# Tuning a nanobody against the REDY-like protein HapK

The starting design is a 123-residue nanobody (VHH) aimed at HapK, a REDY-like protein from Sphingomonadaceae. Every structure and every change in binding here comes from computation, not experiment.

Target sequence: MARFHIVFNTAAKPGRGEEYSEWCRVQHFPDIMRVPGLVSAKRFKVMGKGGEDQDRFVAILEVECDDPRDVMREIGRRNGTPEMPGSDCYDPASVTVTFTELEGEWNAAA

Starting nanobody: QVQLVESGGGLVQAGGSLRLSCAASGANIIYLVMTWFRQAPGKEREFVAAVDRSGRSATYLPSVKGRFTISRDNAKNTVYLQMSSLKPEDTAVYYCGGTMPSNARNEDNILYWGQGTQVTVSS

Computed backbone of the complex, before any changes:
């Protein structure tokens, strides 16, 4: 097994950024964390006002597995089912996904 | 479960034309970048073409540019590869693929693959 990050970039539908974040917090990310291979998840709001960056978010899923595409396919299989109920608060066409593998890790001295 | 099913392959003479189809089920392709790859005997699978979610932007392997056209019909959940001026070097199994990552030329980013359809171009 190896360590990977799956990096998502997504947007809420116009004016629904707070709704999207609340749904992620109470429903979607808890369901994601139950997917085999998930180690941790971090969700970030893109900084800025108006335009393309409005209500845009980055999520970083840390996974430990043989192939991170298997984890992504399992998320896709669950999405919209009772295991992982969907929402209409975000724009599915906004979603991009990047698979990355751990190449190095450095920590600042405390 | 997402399935991609290719059709339209077959035997054709050099200089001829074929239209490949890839019908999707279990997912709406409007959310996917759709691709075609091909694999000739004894060779690695290679990128042929990709079309963005809207159908307005397409990219091609240089050796097929001008001869092949990728298109999509989101209402029918189907992607196409129109092949013309076919050459024996185009002989391969052609695979439909779908992905959400921005780099669809990288086969490691493809989430869903079809089973492939054989295209044979005779002299």

Numbering runs sequentially along each chain rather than following an antibody scheme. The nanobody sits across a target helix carrying Arg69, Met72 and Arg73, and a strand carrying Val97 and Phe99.

CDR3 makes most of the contacts. Its Met100 rests on target Met72 and Val97, and Pro101 on Val97 and Phe99. Asp108 forms a salt bridge and a backbone hydrogen bond with Arg69. Leu111 lies against Arg69, Met72 and Phe99, with a backbone hydrogen bond to Arg73, which Tyr112 also leans on. CDR1's Tyr31 meets target Pro92, and CDR2's Arg53 hydrogen-bonds to the backbone of Ala93 and Val95.

Each candidate adds one mutation to the parent sequence, meaning the best design so far.

## N109L

Asn109 in CDR3 only grazes target Phe99. Against the parent sequence, the N109L variant loses on predicted affinity, and no reliable binding pose emerges. A hydrophobic residue looks natural beside an aromatic ring, but leucine's branched shape or its lack of a polar tip may suit this spot poorly.

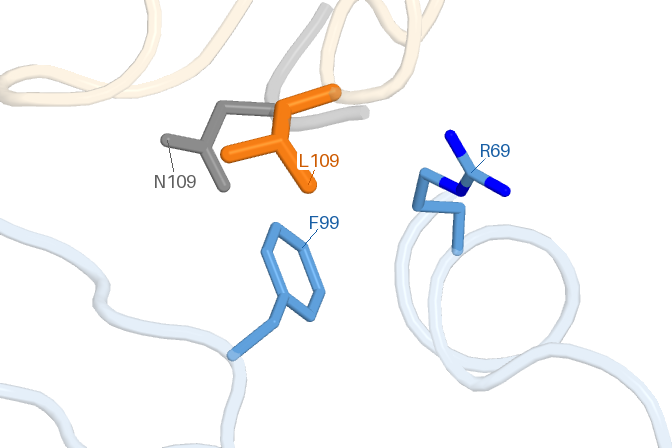
N109L near target Arg69 and Phe99, with the old side chain gray, the new one orange and target residues blue. Dashes in these pictures mark polar contacts in a single prediction; the description keeps to bonds found in a majority of the models.

## L111S

The binder's Leu111 nestles among target Arg69, Met72 and Phe99, and its backbone bonds to Arg73. For binding to the target, L111S is predicted to be harmful. The complex has no convincing arrangement, probably because small, polar serine leaves that hydrophobic patch unfilled.

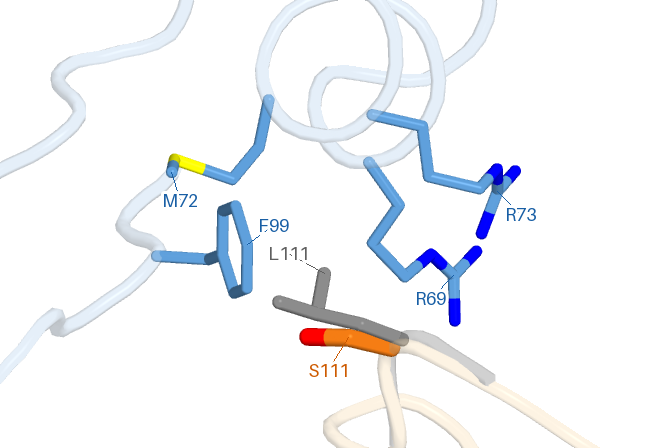
L111S overlaid on the parent's pose, with target Arg69, Met72, Arg73 and Phe99.

## D108E

Asp108 in CDR3 holds target Arg69 through a salt bridge and a backbone hydrogen bond. The sequence containing D108E is predicted to bind more tightly and becomes the parent.

Glu108 keeps the backbone bond, although the salt bridge is absent from this model. Binder Val2 now reaches target Arg77, and Tyr31 meets Asn79 and Gly80, while Met100 loses Val97 and Leu111 loses Phe99. The longer acid may let the loop settle differently, but these contacts offer no single explanation.

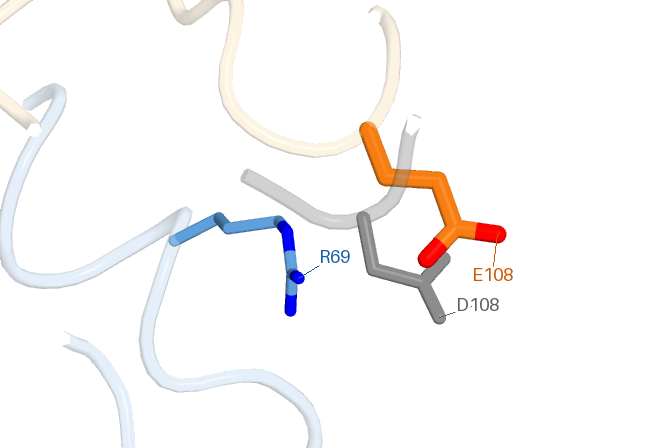
D108E beside target Arg69.

## M100L

In the new parent, CDR3's Met100 rests on target Met72. The M100L variant is predicted to bind the target less well.

Leu100 touches both Met72 and Val97, and the pose moves. Binder Tyr31 trades Asn79 and Gly80 for Pro92, Val2 leaves Arg77, and Arg53 and Pro101 gain hydrogen bonds to the backbone of Ala93 and Val97, respectively. Those gains don't account for the result, though flexible methionine may fit more comfortably than a branched chain.

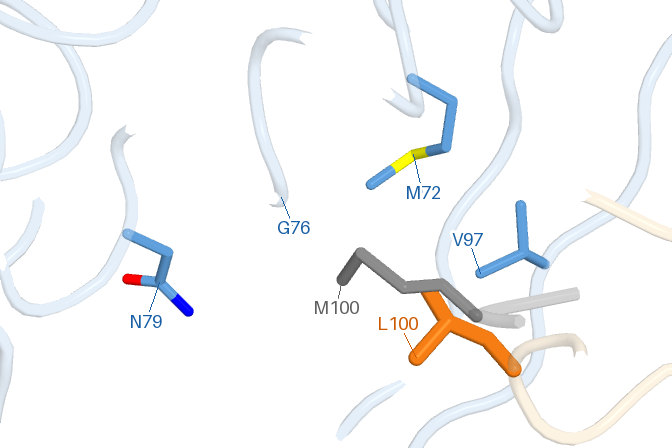
M100L among target Met72, Gly76, Asn79 and Val97.

## L111F

Binder Leu111 now lies along target Arg69, Met72 and Arg73, keeping its backbone bond to Arg73. Against the parent sequence, L111F loses heavily on predicted affinity and yields no dependable pose. Hydrophobicity alone seems insufficient: the rigid ring is probably too bulky for this site.

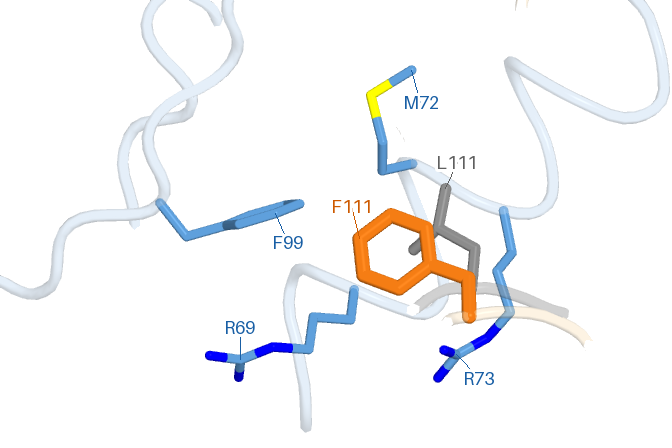
L111F with target Arg69, Met72, Arg73 and Phe99.

## N109K

The binder's Asn109 brushes target Arg69 and Phe99. N109K is predicted to be very harmful to binding, and the nanobody cannot be placed with confidence. A positive charge beside Arg69 is a plausible cause. Like leucine, lysine also lacks asparagine's amide.

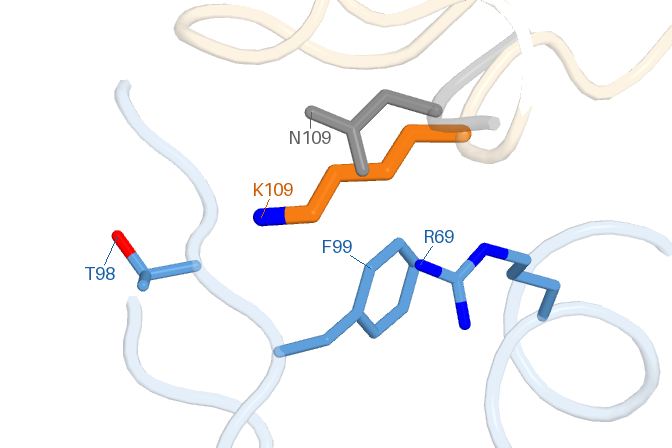
N109K overlaid on the parent's pose, with target Arg69, Thr98 and Phe99.

## D52Q

Asp52 in CDR2 has no consistent contact with the target. The sequence containing D52Q is expected to bind far more loosely, with no trustworthy pose. Direct contacts can't explain this. The aspartate may support the loop that presents its neighbor, Arg53.

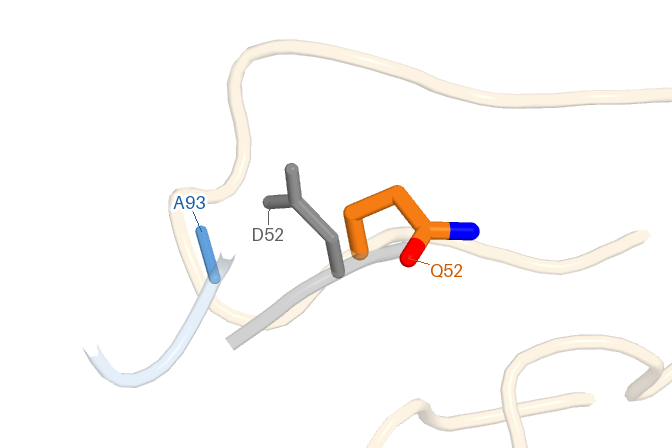
D52Q near target Ala93.

## M100F

Binder Met100 still sits against target Met72. The M100F variant is expected to bind much worse, and its placement is uncertain. Together with the leucine result, this suggests a space that takes a slender, flexible chain more readily than a branch or a ring.

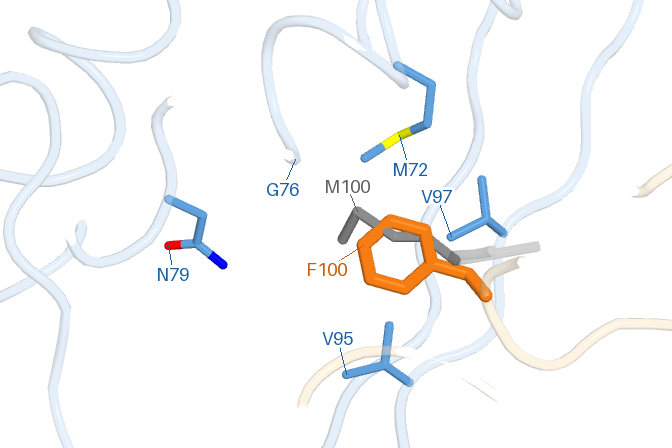
M100F among target Met72, Gly76, Asn79, Val95 and Val97.

## N109Q

Binder Asn109 makes only glancing contact with target Arg69 and Phe99. Against the parent sequence, N109Q wins on predicted affinity, so it is carried forward alongside D108E.

Gln109 lies against Thr98 and Phe99 and hydrogen-bonds to Phe99's backbone. The nanobody shifts: Tyr31 returns from Asn79 and Gly80 to Pro92, Arg53 bonds to Ala93's backbone, Met100 regains Val97, and Val2 leaves Arg77. One extra methylene probably brings the neutral amide within reach of the strand, offering a pairing that neither leucine nor lysine can reproduce.

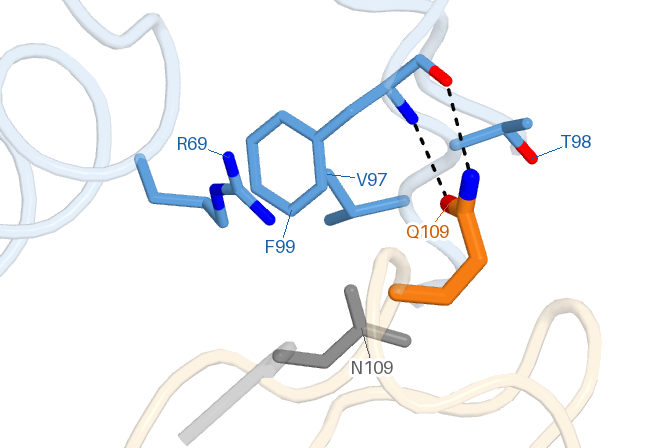
N109Q with target Arg69, Val97, Thr98 and Phe99.

## L111I

In this parent, binder Leu111 contacts target Arg69, Met72, Arg73 and Phe99. For binding, L111I is predicted to be inconsequential, so leucine stays. Ile111 gives up packing against the arginines but keeps Met72, Phe99 and the backbone bond to Arg73. A branched hydrocarbon of the same size apparently serves about as well.

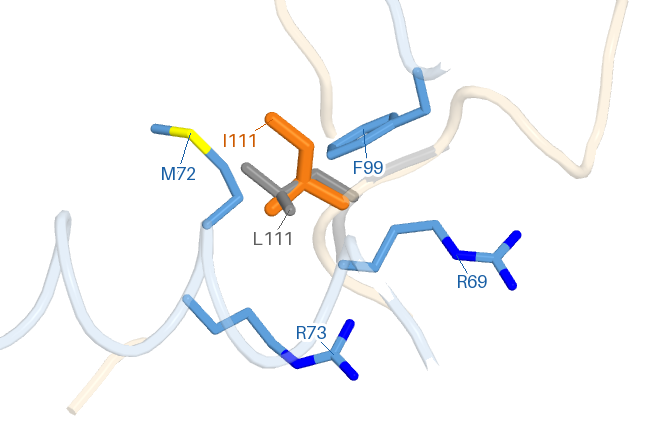
L111I with target Arg69, Met72, Arg73 and Phe99.

## Y31G

Tyr31 in CDR1 leans on target Pro92. The sequence containing Y31G is predicted to bind more loosely. Gly31 makes no lasting target contact. Aromatic rings pack well against proline, so losing that surface is the likely cost, perhaps along with a floppier loop.

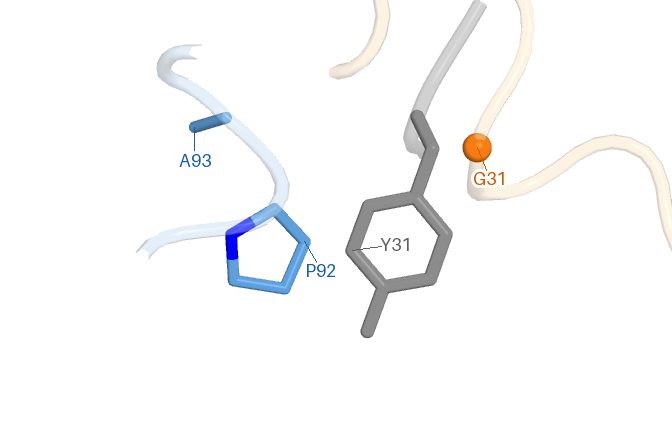
Y31G near target Pro92 and Ala93.

## Y112R

The binder's Tyr112 lies against target Arg73. The Y112R variant is predicted to bind much worse, and no credible pose is found. The mutation replaces a ring, a good partner for arginine, with a like charge that may repel it.

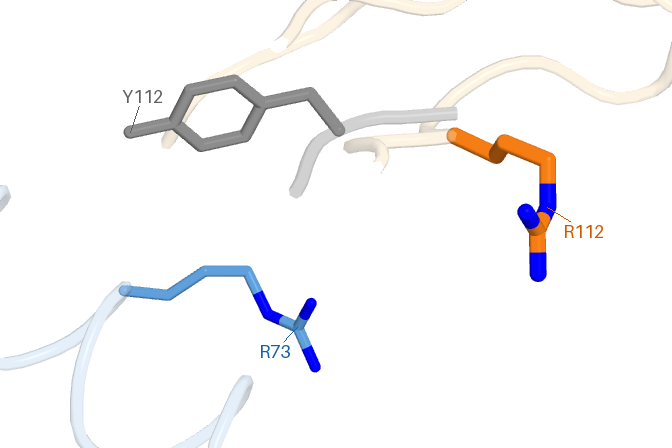
Y112R overlaid on the parent's pose, with target Arg73.

## P101A

Pro101 in CDR3 now just skims target Val95, Thr96 and Val97. Against the parent sequence, P101A wins on predicted affinity and joins D108E and N109Q in the new parent.

Ala101 only grazes Val97, so extra side-chain contact isn't the explanation. Removing proline's ring may instead free the backbone to settle against the target strand.

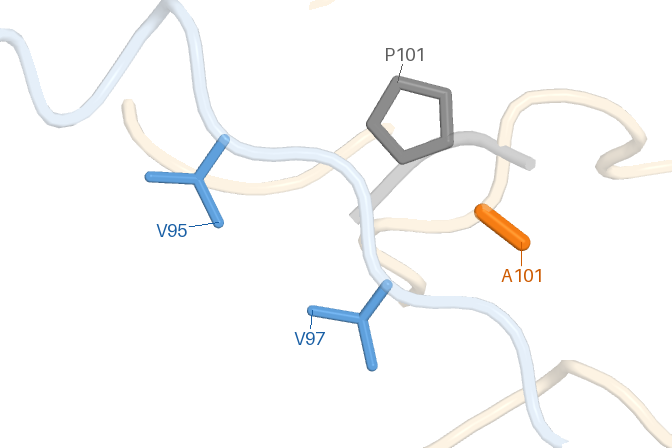
P101A beside target Val95 and Val97.

## A101H

The binder's new Ala101 lightly touches target Val97. A101H is predicted to make little difference to binding, and alanine stays.

His101 hydrogen-bonds to Val97's backbone and to Thr98, against which it also packs. Those gains may be offset by the cost of stripping water from a polar ring. The tie fits the idea that being free of proline matters more here than side-chain size.

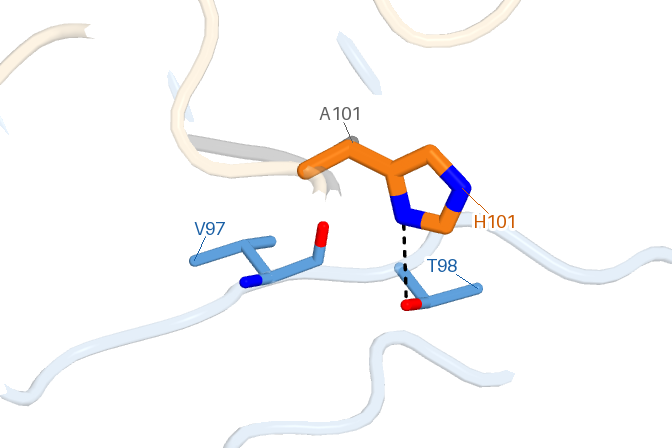
A101H beside target Val97 and Thr98.

## I110G

Ile110 in CDR3 has only a marginal contact with target Arg69. The sequence containing I110G is predicted to bind far more loosely, without a well-defined pose. So small a contact hardly explains the loss. Isoleucine may brace the loop that presents Gln109 and Leu111, whereas glycine would loosen it.

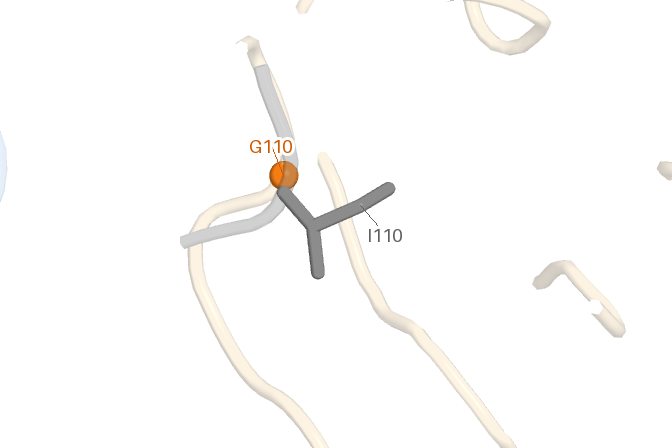
Close-up of I110G in the binder.

## L111I with Ala101 in place

Binder Leu111 still touches target Arg69, Met72, Arg73 and Phe99. The L111I variant is expected to bind about as well as the parent, which is retained. Ile111 again keeps Met72, Phe99 and the backbone bond to Arg73, suggesting that these matter more than packing along the arginines.

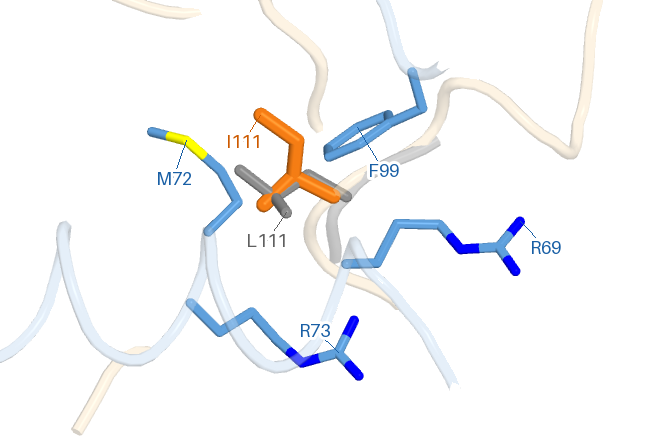
L111I in the Ala101 background, with target Arg69, Met72, Arg73 and Phe99.

## Y112H

Binder Tyr112 rests on target Arg73. Against the parent sequence, Y112H ties on predicted affinity, so tyrosine stays. His112 keeps the same contact. Given the arginine result, a flat, largely uncharged ring seems to be what counts, and tyrosine's hydroxyl looks dispensable.

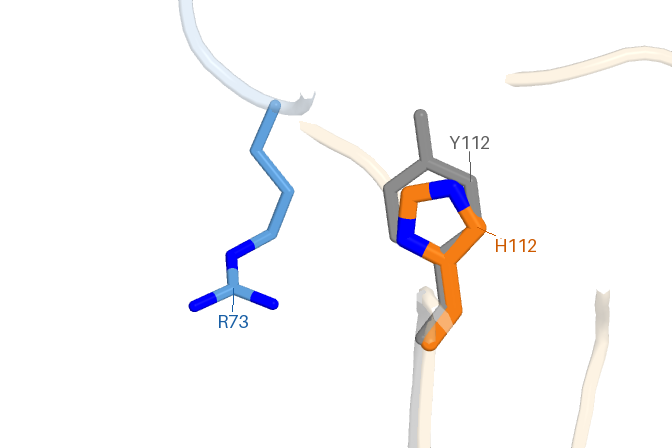
Y112H beside target Arg73.

## L111M

Binder Leu111 packs among target Arg69, Met72, Arg73 and Phe99, with its backbone bonded to Arg73. For binding, L111M is predicted to be harmful, and the parent stands.

Met111 keeps the same contacts as isoleucine, so contacts alone don't explain the difference. A compact, branched chain may fill the site better, or cost less to immobilize, than flexible methionine.

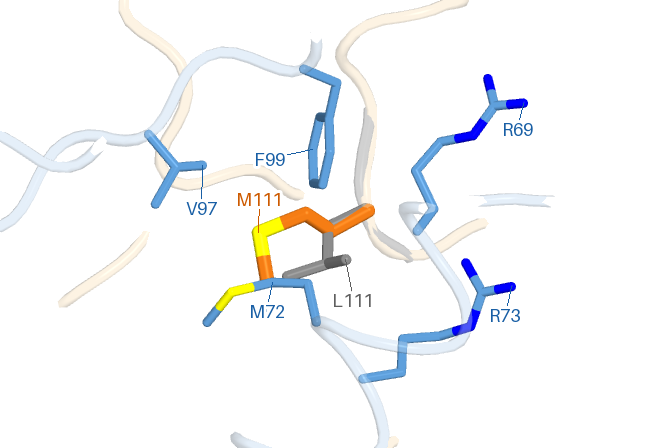
L111M with target Arg69, Met72, Arg73, Val97 and Phe99.

## The resulting design and what HapK wants

The best design carries D108E, N109Q and P101A. It is predicted to bind far better than the starting nanobody, with a confidently modelled interface.

Final nanobody: QVQLVESGGGLVQAGGSLRLSCAASGANIIYLVMTWFRQAPGKEREFVAAVDRSGRSATYLPSVKGRFTISRDNAKNTVYLQMSSLKPEDTAVYYCGGTMASNARNEEQILYWGQGTQVTVSS

In this complex, binder Glu108 has both a salt bridge and a backbone bond to target Arg69. Met100 packs against Val97 and pairs with it backbone to backbone, while Arg53 bonds to the backbone of Val95.

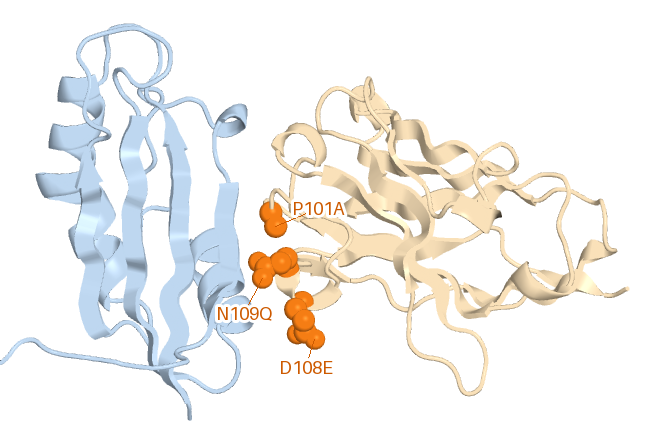
The whole final complex, with the target pale blue, the binder pale orange and side chains that differ from the start as orange spheres.

Along the target helix, the predictions favor glutamate at binder position 108 facing Arg69, leucine or isoleucine at 111 against Met72 and Phe99, and a ring such as tyrosine or histidine at 112 against Arg73. Along the strand, they favor flexible methionine at 100, alanine or histidine rather than proline at 101, and glutamine at 109 to reach Phe99's backbone. Tyr31 is worth keeping against target Pro92.

They disfavor positive charges at 109 and 112, near the target's arginines, as well as leucine at 109, leucine or phenylalanine at 100, and serine, phenylalanine or methionine at 111. They also argue for preserving binder Asp52 and Ile110, which have little or no target contact but may hold the binding loops in shape.